# Fitting a nanobody to primosomal replication protein N

A phenylalanine sits in a short loop at the very start of the target, primosomal replication protein N from Actinobacillus. With side chains from nearby helices, it forms a hydrophobic patch bordered by charged residues.

Target sequence: MFSDFPQVIQQKLTVFSPFLEQEVIVKGNLFSQNQKKVSDFIQEITHTAQLLSQQTTEDYADFYATKLLRQFDALNHAVFMLEKADLSAREVFTTSFSFPKNIHALPPARRLNEYRKALRALNEKISWLLEKSYTATNDAEKNTWQLQIEETEYRKMKCQKAIEELEEKLSKI

Starting nanobody: QVQLQESGGGLVQAGGSLRLSCAVSGITFSSAILYWYRQAPGKQRELVAIISILDFPIYADSAKGRFTISRDNTKNTVYLQMDNLKPEDTAVYYCNALEGDTKYWGQGTQVTVSS

The two are predicted to dock like this:
């Protein structure tokens, strides 16, 4: 009935080769576990394809063919979401500003100037991230940018606090 | 009401081609798995081809290399392109849709391949 399908599915499964060691979540009850490596999901799909190739009754062939298609589509969707999020994360904000490695070694006035430069760079990064979030084409991509916005806003708040403390300190002189 | 209407069957000479269509209404077509079955006189119904929600097809040994299943979600229609037809392909062909856990069957269309 479907005697050479284990070989056919192997060709289709090669699309997952770049992701074999990555963990993904596949919702539902199609697999033994919802979260594991892509390679482990592929092993289950391969097993389902072997079961399909061994069927001699139409009811069991129908069952395993349907299961195989659901399993493949579910894994493919999970990997597509991972790939989309990874491609979005590869877009990196760039700036000419480089934060000093040992800022506490600088005199307070010089240190304040570097924090002001950093604040400007953080504001530019937030604007860039907001644009990326606004133009996102799916929820996984948008969530990736939103997390970076939250992290960058926190760094901005810490930078602003450092500026306020240095301005106050320098005004006492 | 769910309706599956097959069309495109008929009489064809061996080596010829036919394209079957199945128009589906009353379900969310884009979320259904779609099947073609056939039943020849005196034989059990057999699965010919199946296509996933994401357009991944599986073919039975008897159909592999000669038949192509496809779907058009904008027309709510599943197709079976049958090439290089043989007298052994003579059967009533049925489309089937699985939405969730419910299967819906068409009435069938006759395909007759003369030698």
């Amino acid at each position: 009935m479907f005697s050479d399908f284990p070989q056919v599915i192997q060709q289709k499964l090669t699309v997952f080769s770049p992701f074999l060691e990555q963990e993904v979540i596949v919702k539902g009850n199609l697999f033994s576990q919802n979260q594991k490596k892509v390679s482990d999901f592929i092993q289950e799909i391969t097993h389902t394809a072997q079961l399909l190739s061994q069927q001699t009754t139409e009811d069991y062939a129908d069952f395993y063919a349907t299961k195989l298609l659901r399993q493949f589509d579910a894994l493919n969707h999970a990997v597509f979401m991972l790939e989309k999020a990874d491609l979005s994360a590869r877009e990196v904000f760039t700036t000419s500003f480089s934060f000093p490695k040992n800022i506490h070694a600088l005199p307070p006035a010089r240190r304040l100037n570097e924090y002001r430069k950093a604040l400007r760079a953080l504001n530019e990064k937030i604007s860039w991230l907001l644009e990326k979030s606004y133009t996102a084409t799916n929820d996984a991509e948008k969530n990736t940018w939103q997390l970076q916005i939250e992290e960058t806003e926190y760094r901005k708040m810490k930078c602003q606090k450092a500026i306020e403390e240095l301005e106050e300190k320098l005004s006492k002189i | 009401q769910v309706q599956l209407q097959e069309s495109g069957g008929g009489l064809v000479q061996a080596g010829g081609s036919l394209r079957l269509s199945c128009a589906v209404s009353g379900i969310t077509f884009s979320s259904a798995i779609l099947y073609w079955y056939r039943q020849a006189p005196g034989k059990q119904r057999e699965l010919v081809a199946i296509i996933s929600i994401l357009d991944f097809p599986i073919y039975a040994d008897s159909a592999k290399g000669r038949f192509t299943i496809s779907r058009d979600n904008t027309k709510n229609t599943v197709y079976l392109q049958m090439d290089n037809l043989k007298p052994e392909d003579t059967a009533v062909y049925y489309c089937n849709a699985l939405e969730g856990d419910t299967k819906y069957w068409g009435q069938g269309t006759q395909v007759t391949v003369s030698s």

Every structure here, and every gain, loss or tie in binding, is a computational estimate rather than a measurement. Numbering is sequential along each chain, not by an antibody scheme.

At the start, the binder's CDR2 covers the patch and reaches target Asp73, while its framework meets the target's N-terminus and Asp62. Each step edits the current lead, the best binder so far.

## 1. Positions 35, 53 and 98

What is the expected outcome of histidine in place of Tyr35, lysine in place of Ile53 and phenylalanine in place of Leu98? Probably diminished binding.

In CDR1, His35 loses the tyrosine's hydrogen bond to target Thr66, and in CDR3, Gly100 loses its backbone bond to target Arg70. Lys53 adds contact with target Asp73, and Phe98 with target Thr66 and Arg70, but this apparently fails to compensate.

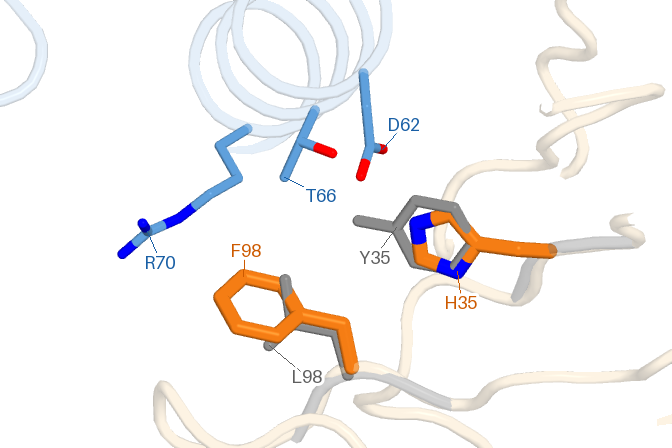
Phe98 and His35 near target Asp62, Thr66 and Arg70, with old side chains gray, new ones orange and target residues blue. Dashes in these pictures mark polar contacts in a single prediction; the text follows the consensus of the predictions, so the two can differ.

## 2. Positions 53, 56 and 58

Might valine in place of Ile53, leucine in place of Phe56 and arginine in place of Ile58 weaken binding? Yes, far poorer binding is expected.

No reliable bound arrangement emerges. Binder Ile58 had nestled among target Phe2, Phe5, Leu68 and Leu69, an unwelcoming place for a charge. Arginine is therefore a suspect, though the edits are not separated.

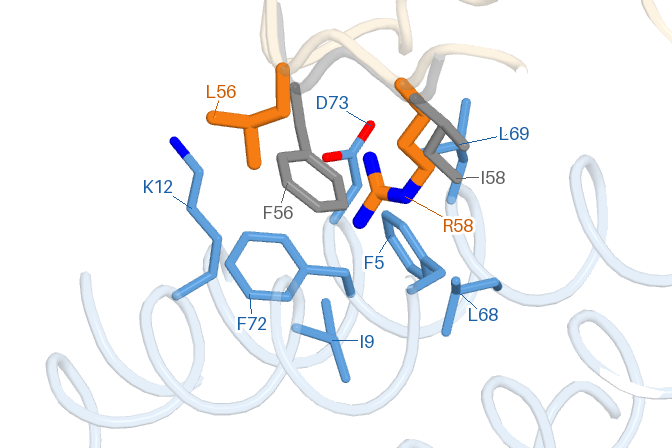
Arg58 and Leu56 overlaid on the earlier pose, near target Phe5, Leu69 and Phe72.

## 3. Positions 53 and 103

True or false: with proline in place of Ile53 and arginine in place of Lys103, the binder holds less tightly? False; it is predicted to bind more tightly and becomes the current lead.

Arg103 in CDR3 keeps the salt bridge to target Asp62. Pro53, lacking an amide hydrogen, gives up a backbone bond to target Asp73, while binder Ile58 gains contact with target Ala65. Proline may stiffen CDR2 usefully, but either edit could be responsible.

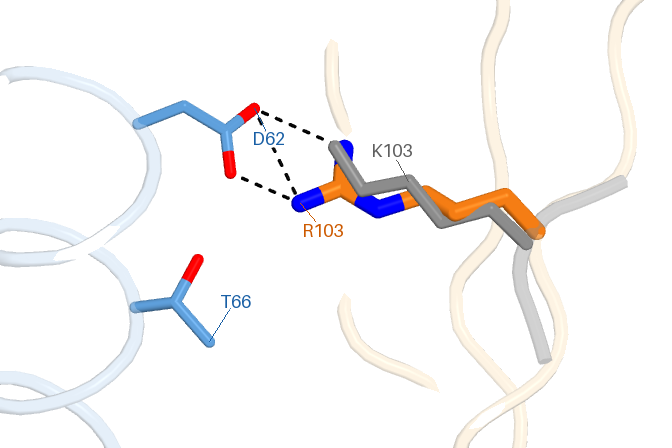
Arginine in place of Lys103, near target Asp62 and Thr66.

## 4. Positions 33, 56 and 59

Do tryptophan in place of Ile33, valine in place of Phe56 and phenylalanine in place of Tyr59 raise affinity? No, predicted affinity falls sharply.

The variant cannot be placed with confidence. Binder Ile33 had rested against target Arg70, and binder Phe56 against target Phe5, Ile9, Lys12, Leu69 and Phe72. Valine may be too short for that surface, or tryptophan too bulky for its own spot.

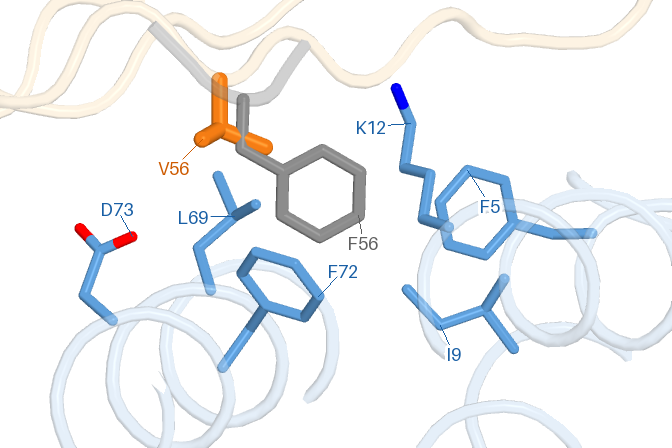
Valine in place of Phe56, near target Phe5, Ile9 and Phe72.

## 5. Position 54

What should serine in place of Leu54 do? It probably improves binding, and it is carried forward.

In CDR2, the leucine had been lying against target Asp73 and Asn76. Serine instead hydrogen-bonds to that aspartate. A small hydroxyl donor plausibly suits this polar edge better than a hydrocarbon does.

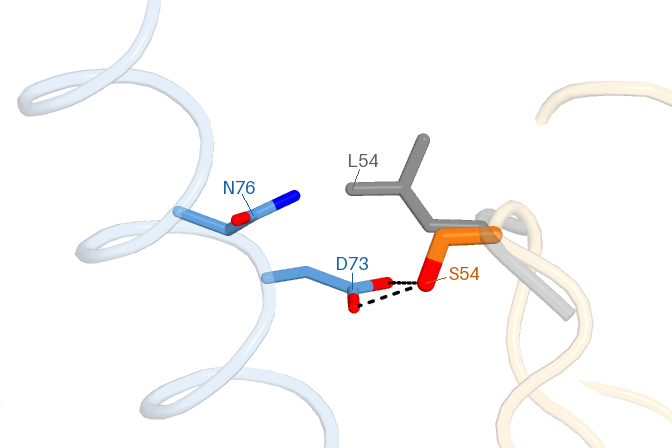
Serine in place of Leu54, near target Asp73 and Asn76.

## 6. Positions 35 and 56

Might phenylalanine in place of Tyr35 and alanine in place of Phe56 make a poorer binder? Yes, much weaker binding is expected.

Without the hydroxyl, Phe35 cannot hydrogen-bond to target Thr66. Ala56 reaches only target Phe72, leaving most of the ring's former partners behind. Both losses could matter, and a new contact between binder Ile58 and target Leu52 does not rescue the design.

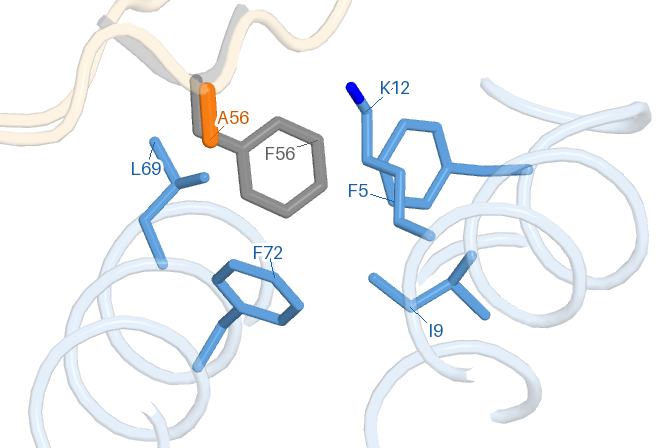
Alanine in place of Phe56, near target Ile9, Leu69 and Phe72.

## 7. Positions 58 and 101

True or false: valine in place of Ile58, with alanine in place of Asp101, loosens binding? True, predicted binding is weaker.

Valine, a carbon smaller, still meets target Phe2, Phe5 and Leu69 but lets go of Ala65. In CDR3, Ala101 loses the aspartate's glancing contact with target Arg70. Less complete filling of the patch is a plausible cause.

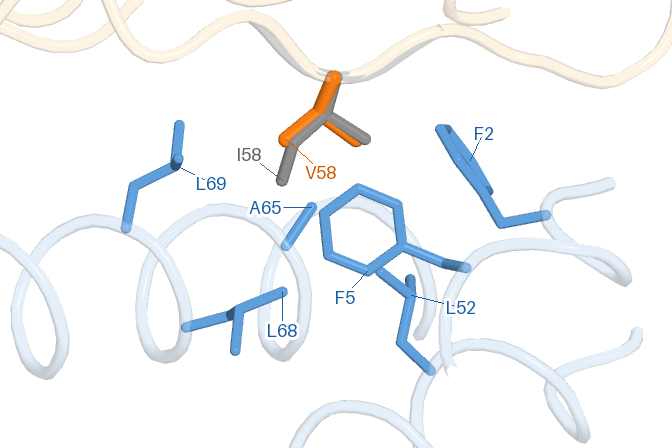
Valine in place of Ile58, near target Phe2, Phe5, Ala65 and Leu69.

## 8. Positions 35, 52 and 101

Is affinity gained with phenylalanine in place of Tyr35, aspartate in place of Ser52 and glutamate in place of Asp101? No, computed affinity drops steeply.

With no trustworthy model of this complex, only the old contacts offer clues. Binder Ser52 had hydrogen-bonded to target Asp73, so aspartate would bring like charges together. Phe35 again lacks the hydroxyl that engages target Thr66.

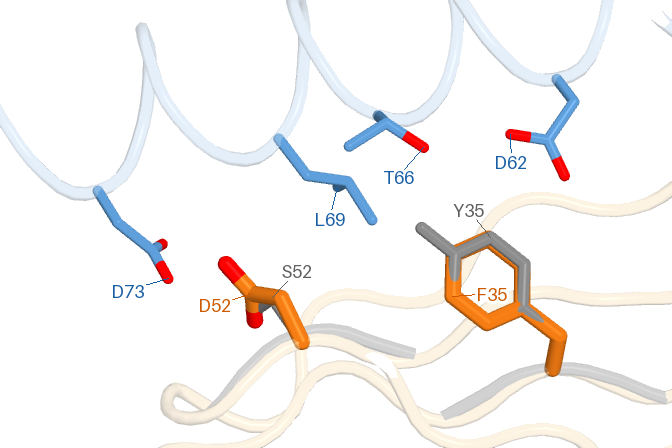
Asp52 and Phe35 overlaid on the earlier pose, near target Thr66 and Asp73.

## 9. Position 57

What is the likely result of threonine in place of Pro57? Predicted binding is about the same, so the current lead stays.

Proline only grazes target Phe5, and threonine merely brushes target Phe5, Lys12 and Glu164. Contacts appear elsewhere, including a hydrogen bond from binder Arg103 to target Thr66, but bring no clear benefit.

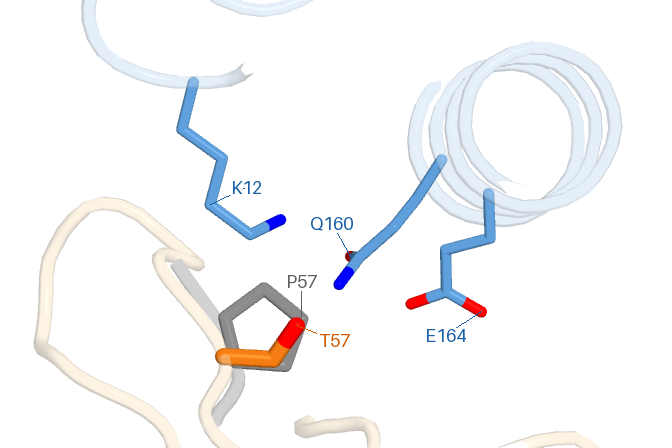
Threonine in place of Pro57, near target Lys12, Gln160 and Glu164.

## 10. Position 59

Might proline in place of Tyr59 make binding poorer? Yes, a large loss is expected.

Either residue only skims target Phe2. Binder Ile58 loses target Ala65, while binder Asp101 gains a salt bridge to target Arg70. These contacts hardly explain so large a drop; proline may distort the backbone that positions Ile58.

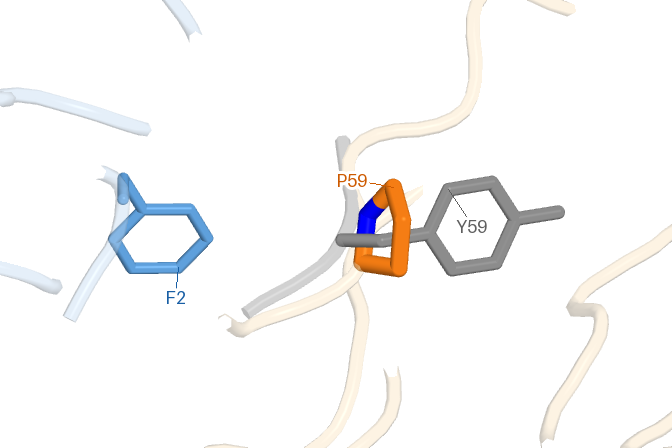
Proline in place of Tyr59, near target Phe2.

## 11. Position 31

True or false: glutamate in place of Ser31 weakens the binder's hold? False; modelled binding is roughly equal, and the edit is not kept.

Neither side chain at this CDR1 position makes lasting contact with the target, which probably explains why the added charge matters little.

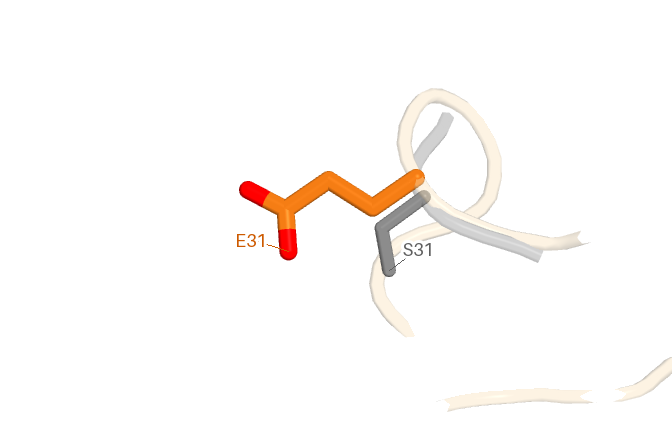
Glutamate in place of Ser31, with no target residue close enough to draw.

## 12. Positions 56 and 58

Do glutamate in place of Phe56 and leucine in place of Ile58 improve affinity? No, they greatly reduce predicted affinity.

The binder finds no convincing position. Both original residues lay on the hydrophobic patch, sharing target Phe5 and Leu69. Burying a carboxylate there is probably costly, even near target Lys12, though leucine's different branching may contribute.

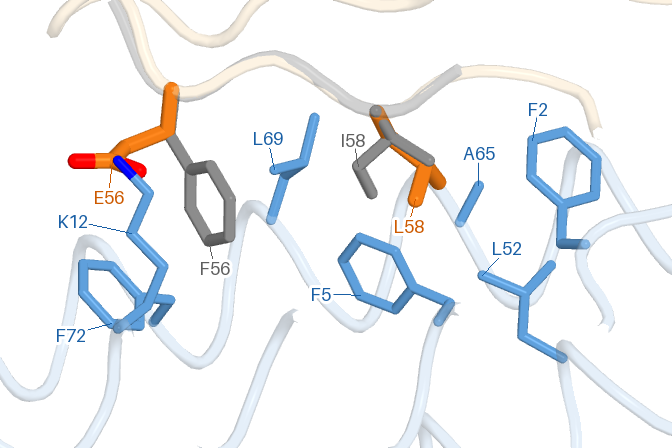
Glu56 and Leu58 overlaid on the earlier pose, near target Phe5, Lys12 and Leu69.

## 13. Positions 55, 56 and 57

What should follow from glycine in place of Asp55, leucine in place of Phe56 and threonine in place of Pro57? Binding is predicted to improve, and all three edits join the current lead.

Leu56 loses target Phe5 but retains Ile9, Lys12, Leu69 and Phe72. Position 55 stays clear of the target, and 57 remains marginal. Meanwhile, binder Ser54 adds a backbone hydrogen bond to target Asp73, and binder Ile58 reaches target Leu52.

Glycine may let the loop settle, but no edit can take sole credit. Leucine's acceptance here suggests that the loss in step 2 involved its companion edits.

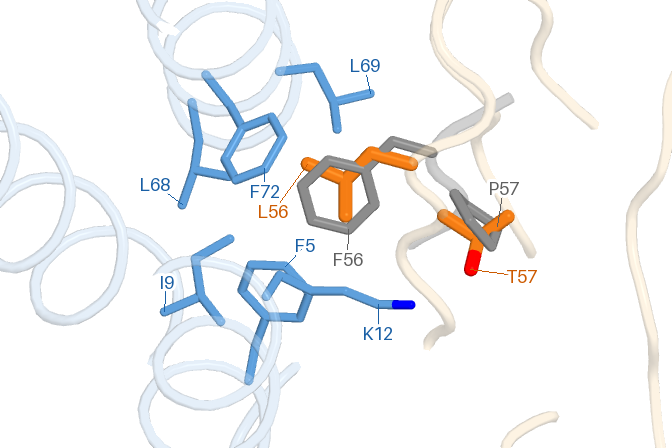
Leu56 and Thr57 near target Phe5, Ile9, Leu69 and Phe72.

## 14. Position 59

Might valine in place of Tyr59 impair binding? No; predicted binding is similar, and the current lead stands.

Valine, like tyrosine, makes only faint contact with target Phe2. The ring thus seems dispensable, supporting the idea that proline's cost in step 10 comes from the backbone.

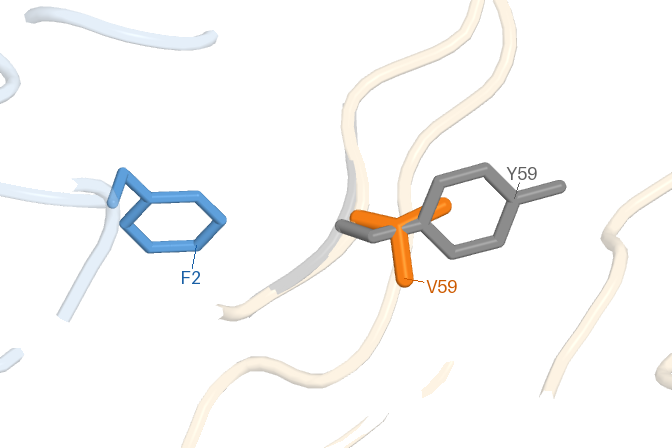
Valine in place of Tyr59, near target Phe2.

## 15. Positions 50, 57 and 58

True or false: leucine in place of Ile50, alanine in place of Thr57 and glutamine in place of Ile58 give looser binding? True, and by a wide predicted margin.

Gln58 keeps target Phe2 and Phe5 but loses Leu52, Ala65 and Leu69. Binder Leu50 adds target Phe2 and Ala65, and binder Ala57 stays peripheral. Other contacts slip, including that of binder Leu56 with target Ile9. A polar amide in the hydrophobic patch is a likely cause.

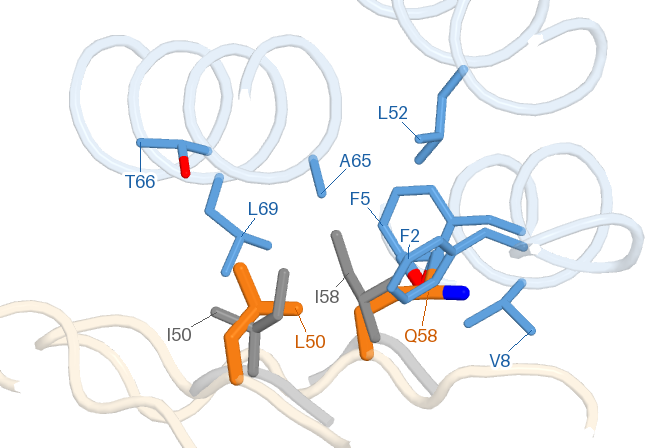
Gln58 and Leu50 near target Phe2, Phe5, Leu52, Ala65 and Leu69.

## 16. Position 54

Is phenylalanine in place of Ser54 a gain-of-affinity edit? No, it lowers predicted affinity.

The ring leans on target Asp73, Asn76 and His77, but the side-chain and backbone hydrogen bonds to that aspartate vanish. As in step 5, polar pairing appears worth more here than bulk.

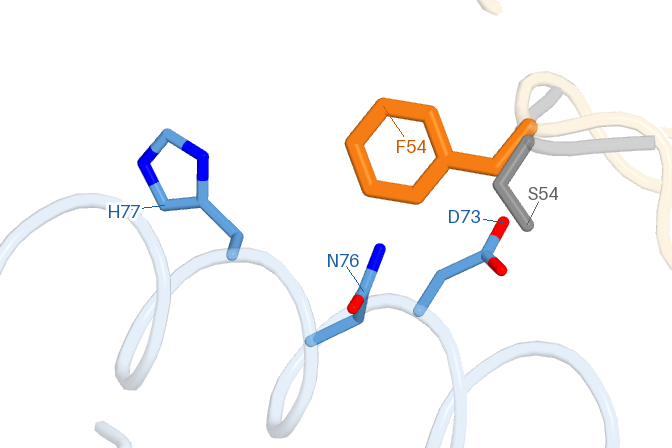
Phenylalanine in place of Ser54, near target Asp73, Asn76 and His77.

## What this target wants

The best design comes from step 13 and carries Pro53, Ser54, Gly55, Leu56, Thr57 and Arg103. It is predicted to bind far better than the start, with a confidently modelled interface.

Final nanobody: QVQLQESGGGLVQAGGSLRLSCAVSGITFSSAILYWYRQAPGKQRELVAIISPSGLTIYADSAKGRFTISRDNTKNTVYLQMDNLKPEDTAVYYCNALEGDTRYWGQGTQVTVSS

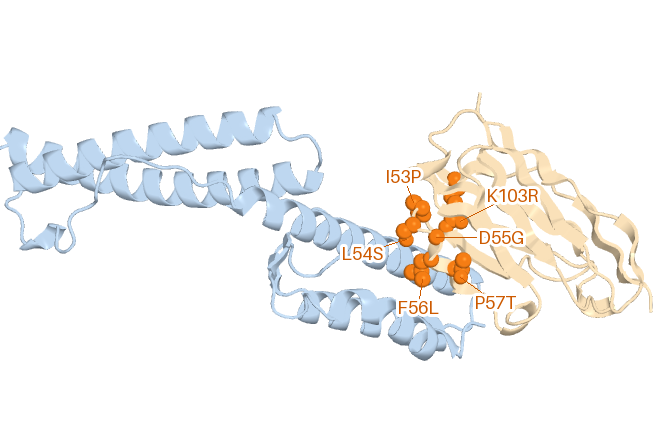
The final complex, with the target pale blue, the binder pale orange and side chains that differ from the start as orange spheres.

The predictions favor a hydrophobic center in CDR2: isoleucine at 58 against target Phe2, Phe5, Ala65 and Leu69, and leucine or phenylalanine at 56 against target Ile9 and Phe72. Around it they favor hydroxyl groups, with binder Ser52 and Ser54 bonding to target Asp73 and binder Tyr35 to target Thr66. Of these positions, only 54 is tested alone.

Binder Tyr37 and a positive charge at 103 engage target Asp62, while the unedited framework residues Asp61 and Lys64 hold the target's N-terminus.

The predictions disfavor proline at 59 and bulky hydrophobic residues at 54. Judging from combined edits, they also disfavor charged, polar or undersized side chains at 56 and 58, an acid at 52, and loss of the tyrosine hydroxyl at 35.